The target is an SCP2 domain-containing protein from Rhabditida.

Target sequence: MGALKSDVVFSEIKERIAEEKDLVKKVASSFRISVTGEDGTVKKWTIDTKSQPPYVGHDERSVEVEINIKDSDFMNIAAGKLKPDQAFMQGKMKLKGNIAKAMKLKTLLDPKMLKAKI

Starting minibinder: SEELIRELRELEEILAEKMPPEARPLFRVYFKRFLEYVKDNPNEEYFTLETLLLFVKAAISLLQDEGFKFTPQQVKDIIQEAINFYKKWKKEQQ

Backbone model:
């Protein structure tokens, strides 16, 4: 899999869910996020805050929410420039599964966490 | 289901009539997104009052961000129509 700008965001999420037990409990969801780069490369990430331990990686386990989004749009969400519900309404984020749980993605994407790297 | 999609198209028209006319074309684009979501999630397992209200509130918010003006009463009426729709639909499934 090629490198995408979003790789650093998923790395930060991985560190956060390993350290912040309250965050894990608040999100309590599992996601597959398929990010498409500008060259068409698709990279799939699994975020599972329901497992013990919480997981971020590329395992294709069963998840509650599947999300498809461009790398640039994902980075805009992570930077706080685009809200997840706005991305859905604008057709930038395609969803399968529980849309209410999909919106918990913003809880994982704290702009302060990502400030130095965006 | 085809039945839910048909009823949601009726809801679309009811909600559109309660909006400023100039906002309606963009609202219909957003509603199409919601219809696509409902179609992609068969068995209607995720069609709940919470999901419907999340969509309606997000649509109003995004239309306001585009500069379309909604009175507080318009917002209240739109939300109430979504609630009325869900109650009717749930009753029909019994």
């Amino acid at each position: 899999m090629g490198a995408l700008k979003s790789d650093v965001v998923f790395s930060e999420i991985k560190e956060r869910i390993a350290e912040e037990k309250d965050l894990v409990k608040k999100v309590a969801s599992s996601f597959r996020i398929s990010v498409t780069g500008e060259d068409g490369t698709v990279k799939k990430w699994t975020i599972d805050t329901k497992s013990q331990p919480p997981y971020v990686g590329h395992d294709e386990r069963s998840v509650e929410v599947e999300i498809n989004i461009k790398d640039s749009d994902f980075m805009n969400i992570a930077a706080g420039k685009l809200k997840p519900d706005q991305a859905f309404m604008q057709g930038k984020m395609k969803l399968k599964g529980n849309i209410a749980k999909a919106m918990k993605l913003k809880t994982l994407l704290d702009p302060k966490m990502l400030k130095a790297k965006i | 289901s085809e039945e839910l999609i048909r009823e949601l198209r009726e809801l679309e028209e009811i909600l559109a009539e309660k909006m400023p006319p100039e906002a309606r074309p963009l609202f219909r684009v957003y509603f199409k997104r919601f219809l696509e979501y409902v179609k992609d999630n068969p068995n209607e397992e995720y069609f709940t009052l919470e999901t419907l209200l999340l969509f309606v509130k997000a649509a109003i918010s995004l239309l306001q961000d585009e500069g379309f003006k909604f009175t507080p009463q318009q917002v209240k009426d739109i939300i109430q129509e979504a609630i009325n729709f869900y109650k009717k639909w749930k009753k029909e499934q019994q």

All structures and binding effects described here come from computed models of the complex, and none was measured.

## Design 1: Ile14Arg

Ile14, in the binder's first helix, had no lasting contact with the target. Swapping it for arginine was predicted to be tolerated but brought no gain, so the starting design remained the reference, the best so far and the basis for the next swap. Arg14 made no lasting contact either, which probably explains the indifference.

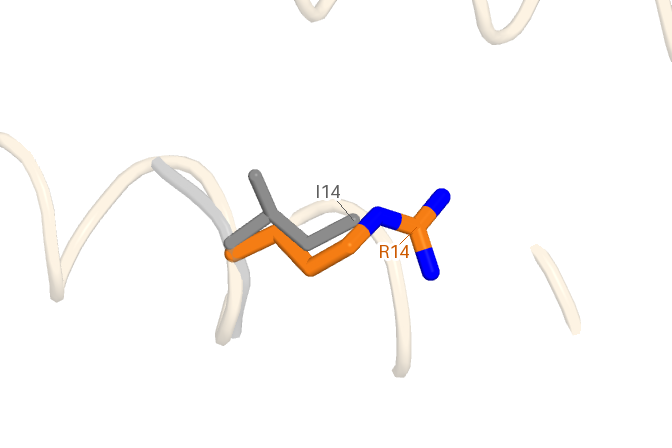
Ile14Arg, with the old side chain in gray and the new one in orange; target residues, blue in other close-ups, are too distant to appear. Dashes in these pictures mark polar contacts in a single prediction; only those that persist from model to model count as bonds in the text.

## Design 2: Glu50Ile and Leu62Tyr

Both swaps fell in the binder's helix 3, where Glu50 rested on target Ala100 and Leu62 lay against target Gln86 and Met89. The pair was expected to hurt and was dropped. Ile50 only grazed Ala100, while Tyr62 kept Gln86 but lost Met89. Poorer packing at either site could be responsible.

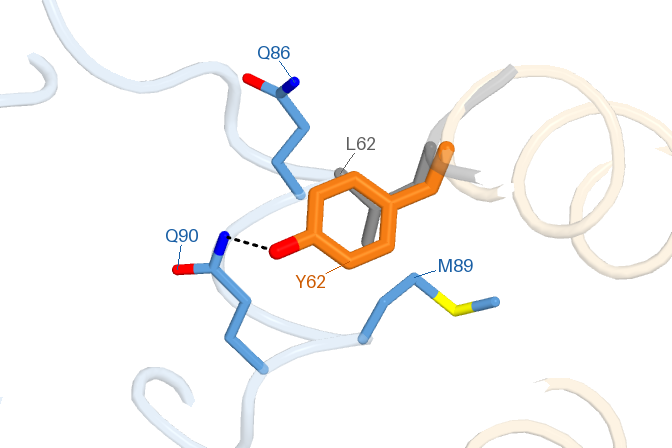
Leu62Tyr beside target Gln86, Met89 and Gln90.

## Design 3: Ala59Thr

Ala59 in helix 3, which just brushed target Met89, became threonine. The predicted effect was neutral, and the reference stood. Thr59 touched the methionine just as lightly, so its extra methyl and hydroxyl groups apparently found little to do.

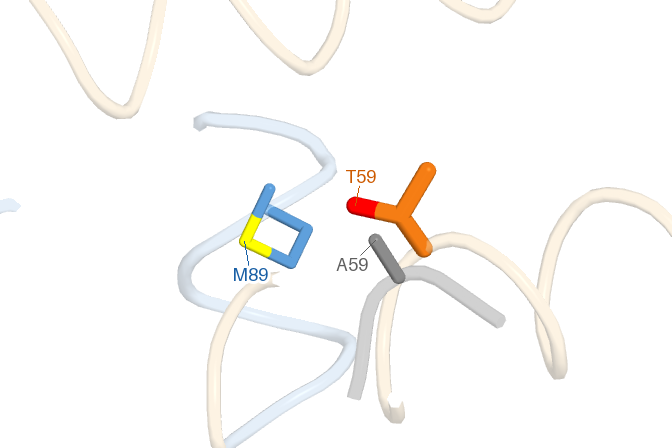
Ala59Thr next to target Met89.

## Design 4: Tyr37Leu and Thr51Lys

Tyr37 in helix 2 sat against target Phe88 and Ile99 and hydrogen-bonded to the backbone of Gly97 and Ile99. Thr51 in helix 3 also touched Ile99. Swapping them for leucine and lysine was predicted to be severely damaging, and the binder could no longer be placed reliably. Leucine lacks tyrosine's ring and hydroxyl, and lysine would bring a charge to a greasy patch, so either could have contributed.

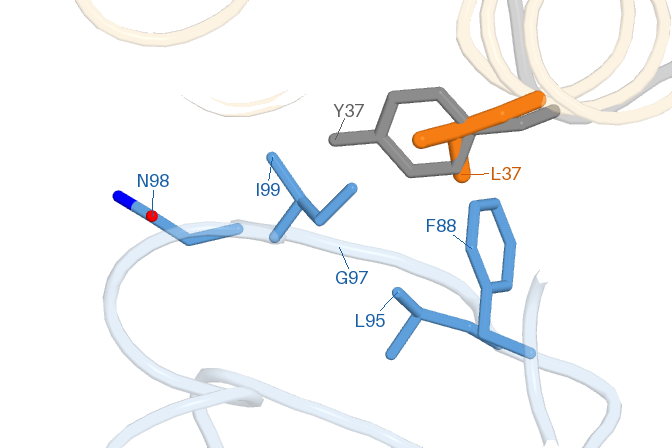
Tyr37Leu with target Phe88, Leu95, Gly97, Asn98 and Ile99.

## Design 5: Leu54Thr

Leu54 in helix 3 leaned on target Ala100 and Met103. Replacing it with threonine was expected to help, and this design became the reference. The smaller Thr54 kept Ala100 and gave up Met103. The contacts do not explain the gain, though leucine may have been an awkward fit here.

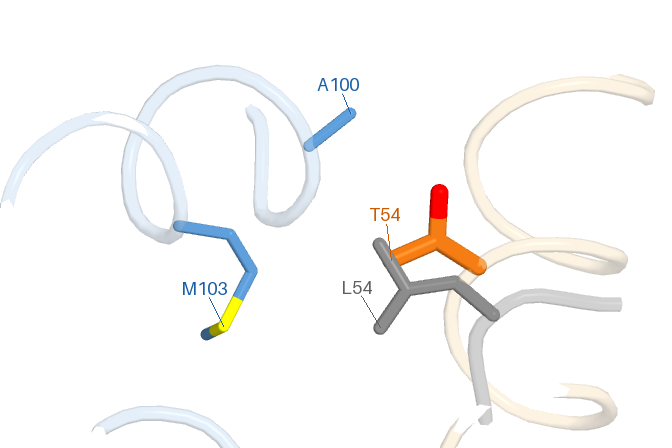
Leu54Thr near target Ala100 and Met103.

## Design 6: Phe34Ile and Tyr46Glu

Phe34 in helix 2 skimmed target Phe88, and Tyr46, in a binder loop, covered target Gly97 and Asn98. With isoleucine and glutamate in their places, the predicted effect was negative.

Ile34 met target Met89, and binder Arg33 and Phe55 picked up contacts with Phe88. However, Glu46 hardly reached the target loop, and binder Asp65 lost a salt bridge to target Lys83. A flat ring may suit that loop better than a carboxylate, although the swaps were not tested separately.

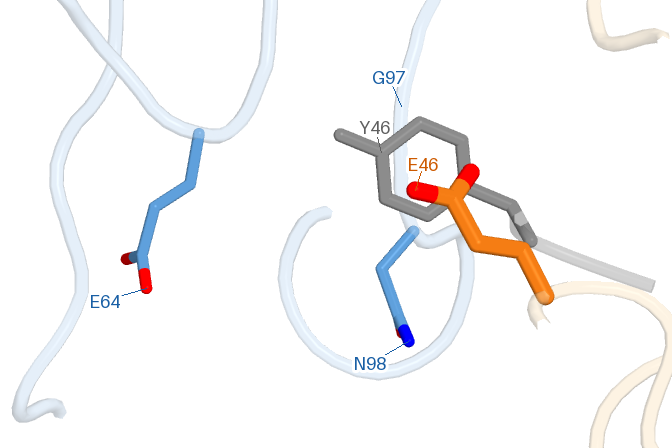
Tyr46Glu with target Glu64, Gly97 and Asn98.

## Design 7: Arg33Leu

Arg33 in helix 2, lying against target Met89, was changed to leucine. This was predicted to be highly damaging. Yet Leu33 touched more of the target, reaching Met89, Gln90 and Gly91. A target helix ends here, and its exposed backbone carbonyls may prefer a neighbor that can donate hydrogen bonds, as a leucine side chain cannot.

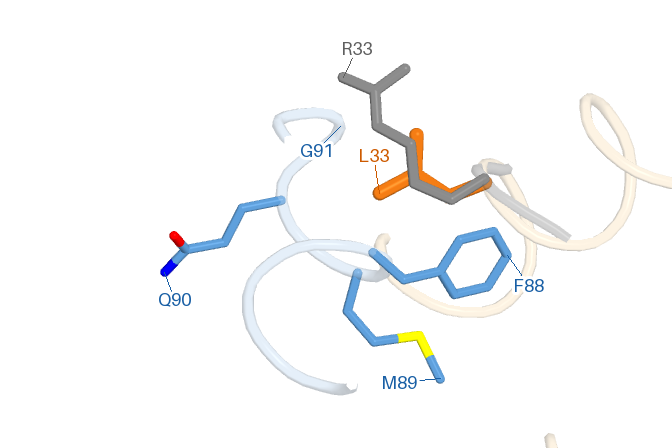
Arg33Leu beside target Phe88, Met89, Gln90 and Gly91.

## Design 8: Glu50Asp and Phe55Asn

This design shortened Glu50, a neighbor of target Ala100, and put asparagine in place of Phe55, which pressed on target Met89. It was expected to hurt badly, and no trustworthy binding arrangement emerged. Taking a hydrophobic ring away from the methionine is a plausible cause, but Asp50 may share the blame.

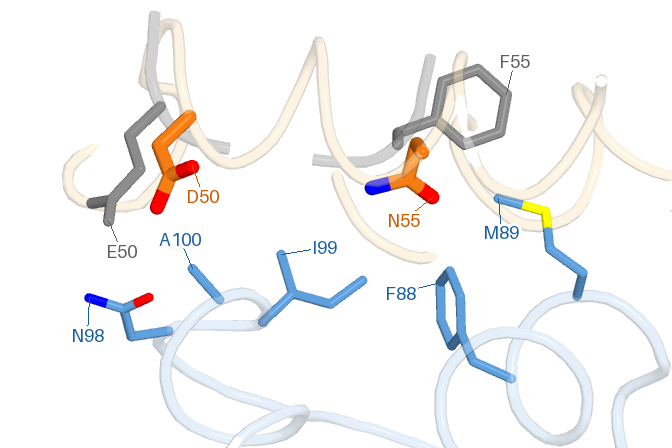
Phe55Asn and Glu50Asp with target Phe88, Met89, Asn98, Ile99 and Ala100.

## Design 9: Arg33Asn and Asn43Pro

Arg33, still against target Met89, became asparagine, while Asn43, a loop residue with no stable target contact, became proline. The predicted effect was positive, and both swaps entered the reference.

Asn33 stayed against Met89 and added a hydrogen bond to its backbone, although binder Tyr37 lost its bond to target Ile99. The short amide seems well matched to this helix end. Pro43 stayed off the target but might have contributed by stiffening its loop.

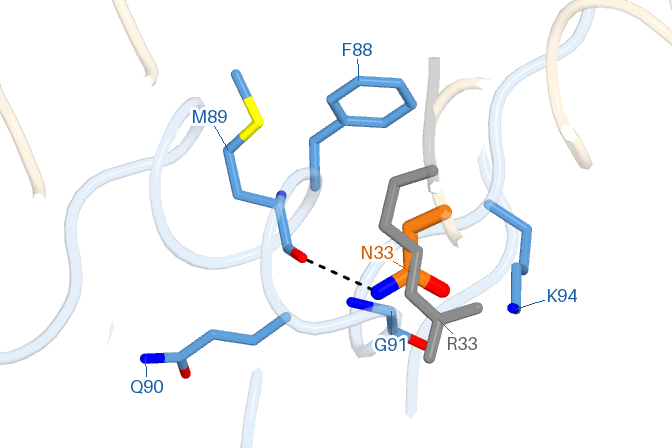
Arg33Asn among target Phe88, Met89, Gln90, Gly91 and Lys94.

## Design 10: Asn33Asp

Asn33, with its hydrogen bond to the backbone of target Met89, was swapped for the similarly shaped aspartate. The predicted effect was strongly negative, and the binder's placement became uncertain. Aspartate replaces the donating amide with a negative charge, which would probably repel the carbonyl oxygens nearby.

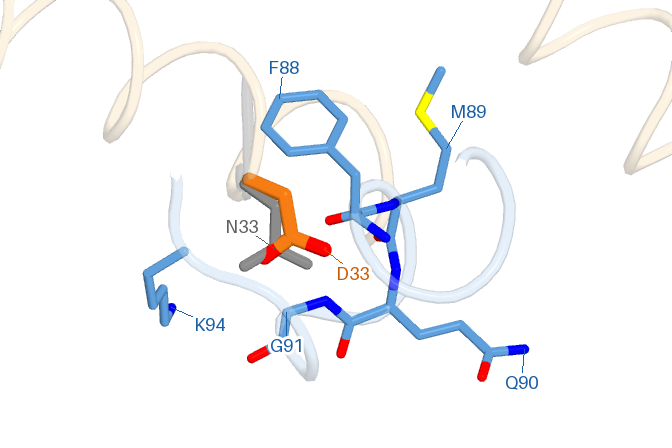
Asn33Asp laid onto the earlier design's pose, with target Phe88, Met89, Gln90, Gly91 and Lys94.

## Design 11: Glu36Trp and Glu50Val

Two binder glutamates turned hydrophobic: Glu36 in helix 2, which had no consistent partner, and Glu50, now only grazing target Ala100. The combination was expected to hurt. Trp36 settled against target Lys94, while Val50 lost touch with the target. These peripheral sites may be too exposed to water to reward greasy side chains.

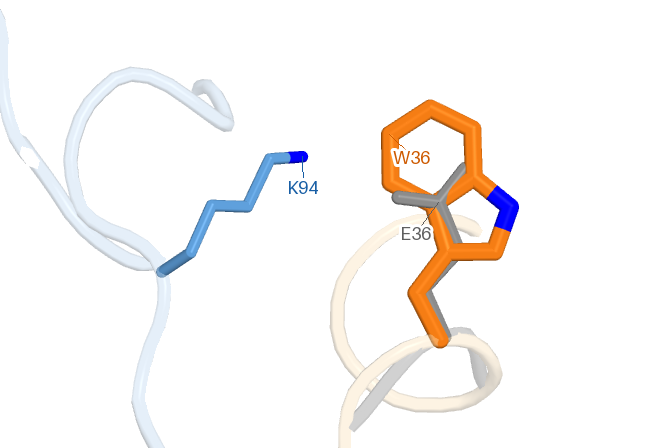
Glu36Trp beside target Lys94.

## Design 12: Glu36Tyr

The unpartnered Glu36 was next changed alone, to tyrosine. The swap was predicted to be tolerated, without benefit, and the reference kept glutamate. Tyr36 formed no persistent contact, suggesting that this position mattered little in this background.

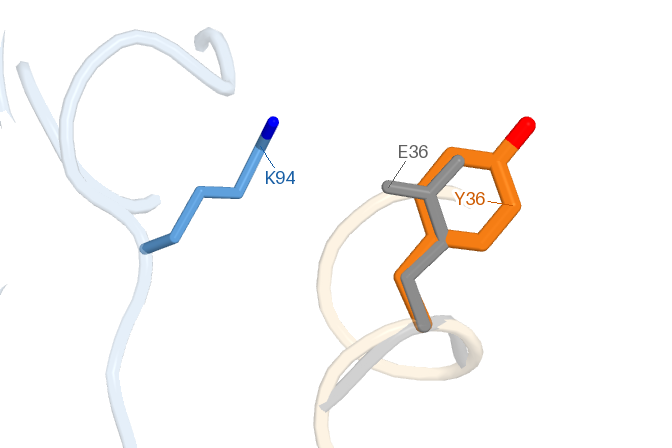
Glu36Tyr with target Lys94.

## Design 13: Thr54Tyr and Ala58Gln

Two small residues a turn apart in helix 3 were enlarged. In the reference, Thr54 only brushed target Ile99, and Ala58 lightly touched target Asp85 and Met89. The pair was predicted to be advantageous and was carried forward as the new reference.

Tyr54 lay against Asp85, Phe88 and Ile99 and hydrogen-bonded to Asp85, while Gln58 sat firmly on Asp85 and Met89. Binder Asn33 gained a bond to the backbone of target Gln90, though binder Leu62 lost contact with Asp85 and binder Asp65 lost its salt bridge to target Lys83. The larger side chains probably filled unused space, but their shares of the credit cannot be separated.

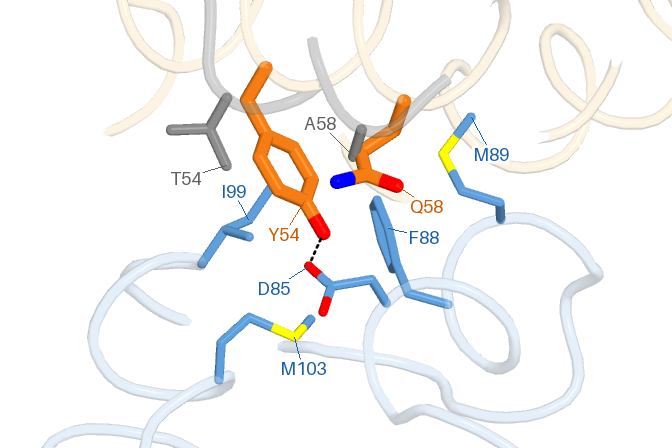
Thr54Tyr and Ala58Gln with target Asp85, Phe88, Met89, Ile99 and Met103.

## Design 14: Asp40Gln and Tyr54Gln

Glutamine replaced both Asp40 in helix 2, which touched target Lys96, and Tyr54, which spanned target Asp85, Phe88 and Ile99. The predicted effect was negative. Gln40 scarcely reached Lys96, and Gln54 lost the Asp85 bond, only skimming target Ile99, Ala100 and Met103. A flexible amide likely cannot stand in for tyrosine's broad ring, though the loss at position 40 may also count.

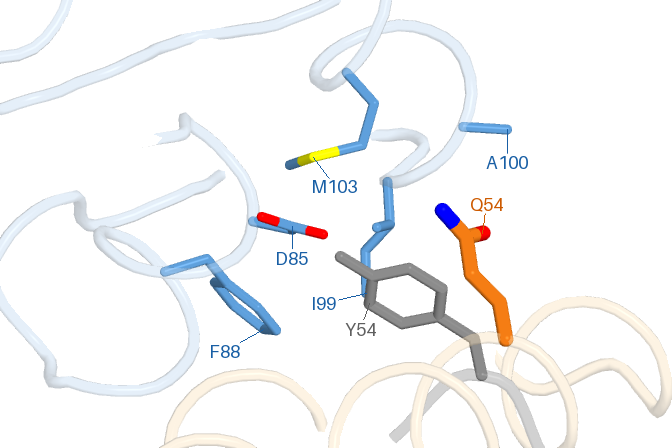
Tyr54Gln among target Asp85, Phe88, Ile99, Ala100 and Met103.

## Design 15: Phe55Leu and Ala59Glu

Phe55 and Ala59 both faced target Met89, the first closely and the second faintly. Changing them to leucine and glutamate was expected to hurt a great deal.

Leu55 reached target Phe88, Met89 and Ile99, Glu59 met Met89, and binder Gln58 gained a hydrogen bond to target Asp85. But Gln58 came off Met89, and binder Tyr54 lost its packing against Asp85 and Phe88. The new contacts may have come at the price of better ones, and a charge beside methionine could add to the cost.

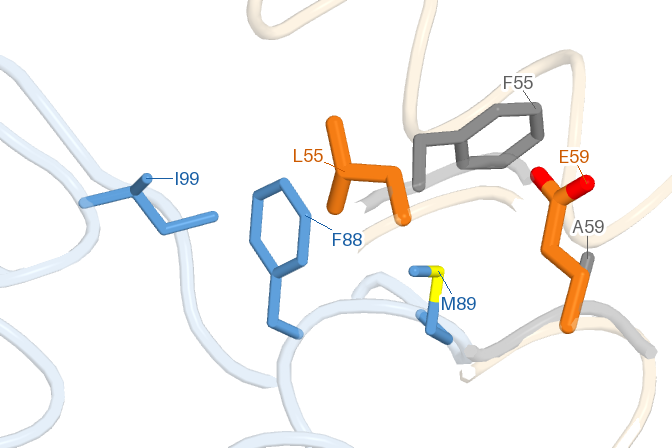
Phe55Leu and Ala59Glu near target Phe88, Met89 and Ile99.

## Design 16: Tyr37Leu and Phe55Met

Tyr37 now nestled against target Phe88, Leu95 and Ile99 and bonded to the Gly97 backbone, while Phe55 rested on target Met89. Trading both rings for leucine and methionine was predicted to be very damaging, leaving no dependable model of the complex. Both replacements are hydrophobic, so greasiness alone seems insufficient at one or both sites.

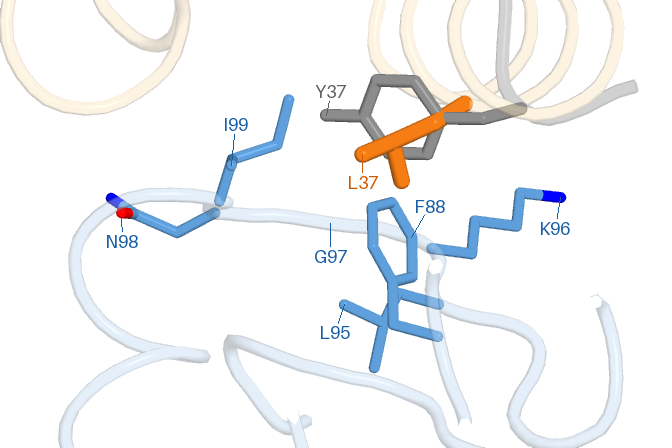
Tyr37Leu with target Phe88 and the stretch from Leu95 to Ile99.

## Design 17: Glu36Lys and Gln58Phe

In the current reference, Glu36 formed a salt bridge with target Lys94, and Gln58 lay on target Asp85 and Met89. Swapping in lysine and phenylalanine was expected to hurt. Lys36 lost the bridge, as a charge reversal would suggest. Phe58 kept both neighbors, but binder Tyr54 left target Phe88 and binder Asn33 lost its bond to target Gln90. Charge repulsion, a bulky ring shifting the fit, or both could be at work.

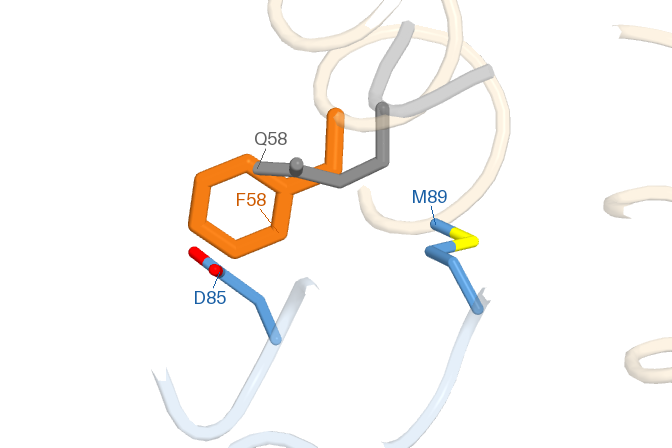
Gln58Phe beside target Asp85 and Met89.

## Design 18: Asn41Asp and Gln58Arg

Asn41, a binder loop residue hydrogen-bonded to the backbone of target Leu95 and Gly97, became aspartate. Gln58, against target Asp85 and Met89, became arginine. The predicted effect was sharply negative.

Asp41 lost those bonds and merely touched target Lys96. Arg58 kept Met89 and formed a salt bridge with Asp85, but binder Tyr54 lost its hold on that aspartate, and binder Asn33 its bond to target Gln90. Position 41 may need a donor, and arginine may have competed with Tyr54.

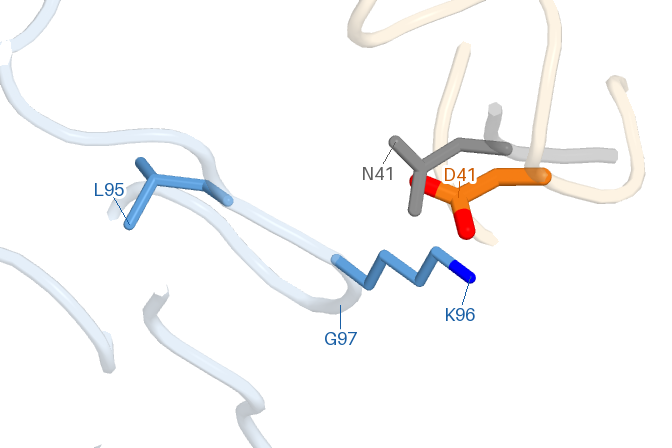
Asn41Asp with target Leu95, Lys96 and Gly97.

## What this target wants from a binder

Design 13 was the best overall and was predicted to be far better than the start, from which it differed by Arg33Asn, Asn43Pro, Leu54Tyr and Ala58Gln.

Final sequence: SEELIRELRELEEILAEKMPPEARPLFRVYFKNFLEYVKDNPPEEYFTLETLLYFVKQAISLLQDEGFKFTPQQVKDIIQEAINFYKKWKKEQQ

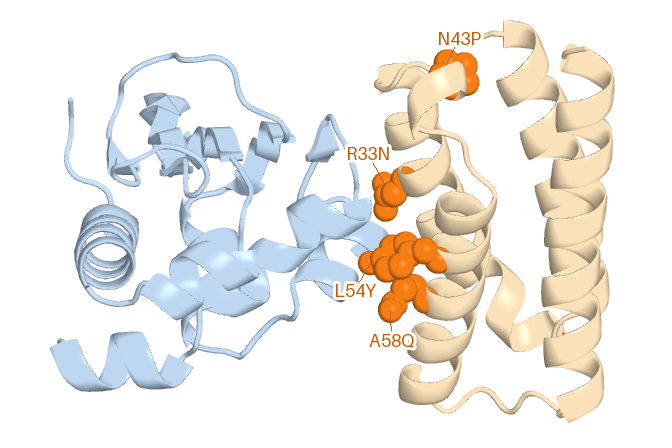
The final complex, with the target in pale blue, the binder in pale orange and the side chains that differ from the start as orange spheres.

The predictions favor a binder that surrounds target Met89, here with Tyr30, Phe55, Gln58 and Leu62, and sets aromatic rings against target Phe88 and Ile99. Tyrosine appears to suit binder positions 37 and 54 because it both packs and hydrogen-bonds, to the target's Gly97 backbone and Asp85 respectively. Binder Tyr46 adds a ring over the target's Gly97 and Asn98.

They also favor neutral amides facing exposed target backbone, at binder positions 33 and 41. The evidence is cleanest at 33, where single swaps to leucine and aspartate were each predicted to be very damaging.

Paired swaps argue, less directly, against removing the rings at 37, 46, 54 and 55, adding charge at 41, 51, 58 or 59, and putting phenylalanine at 58. Above all, the predictions favor preserving the existing fit, since an extra contact or salt bridge often came with losses elsewhere.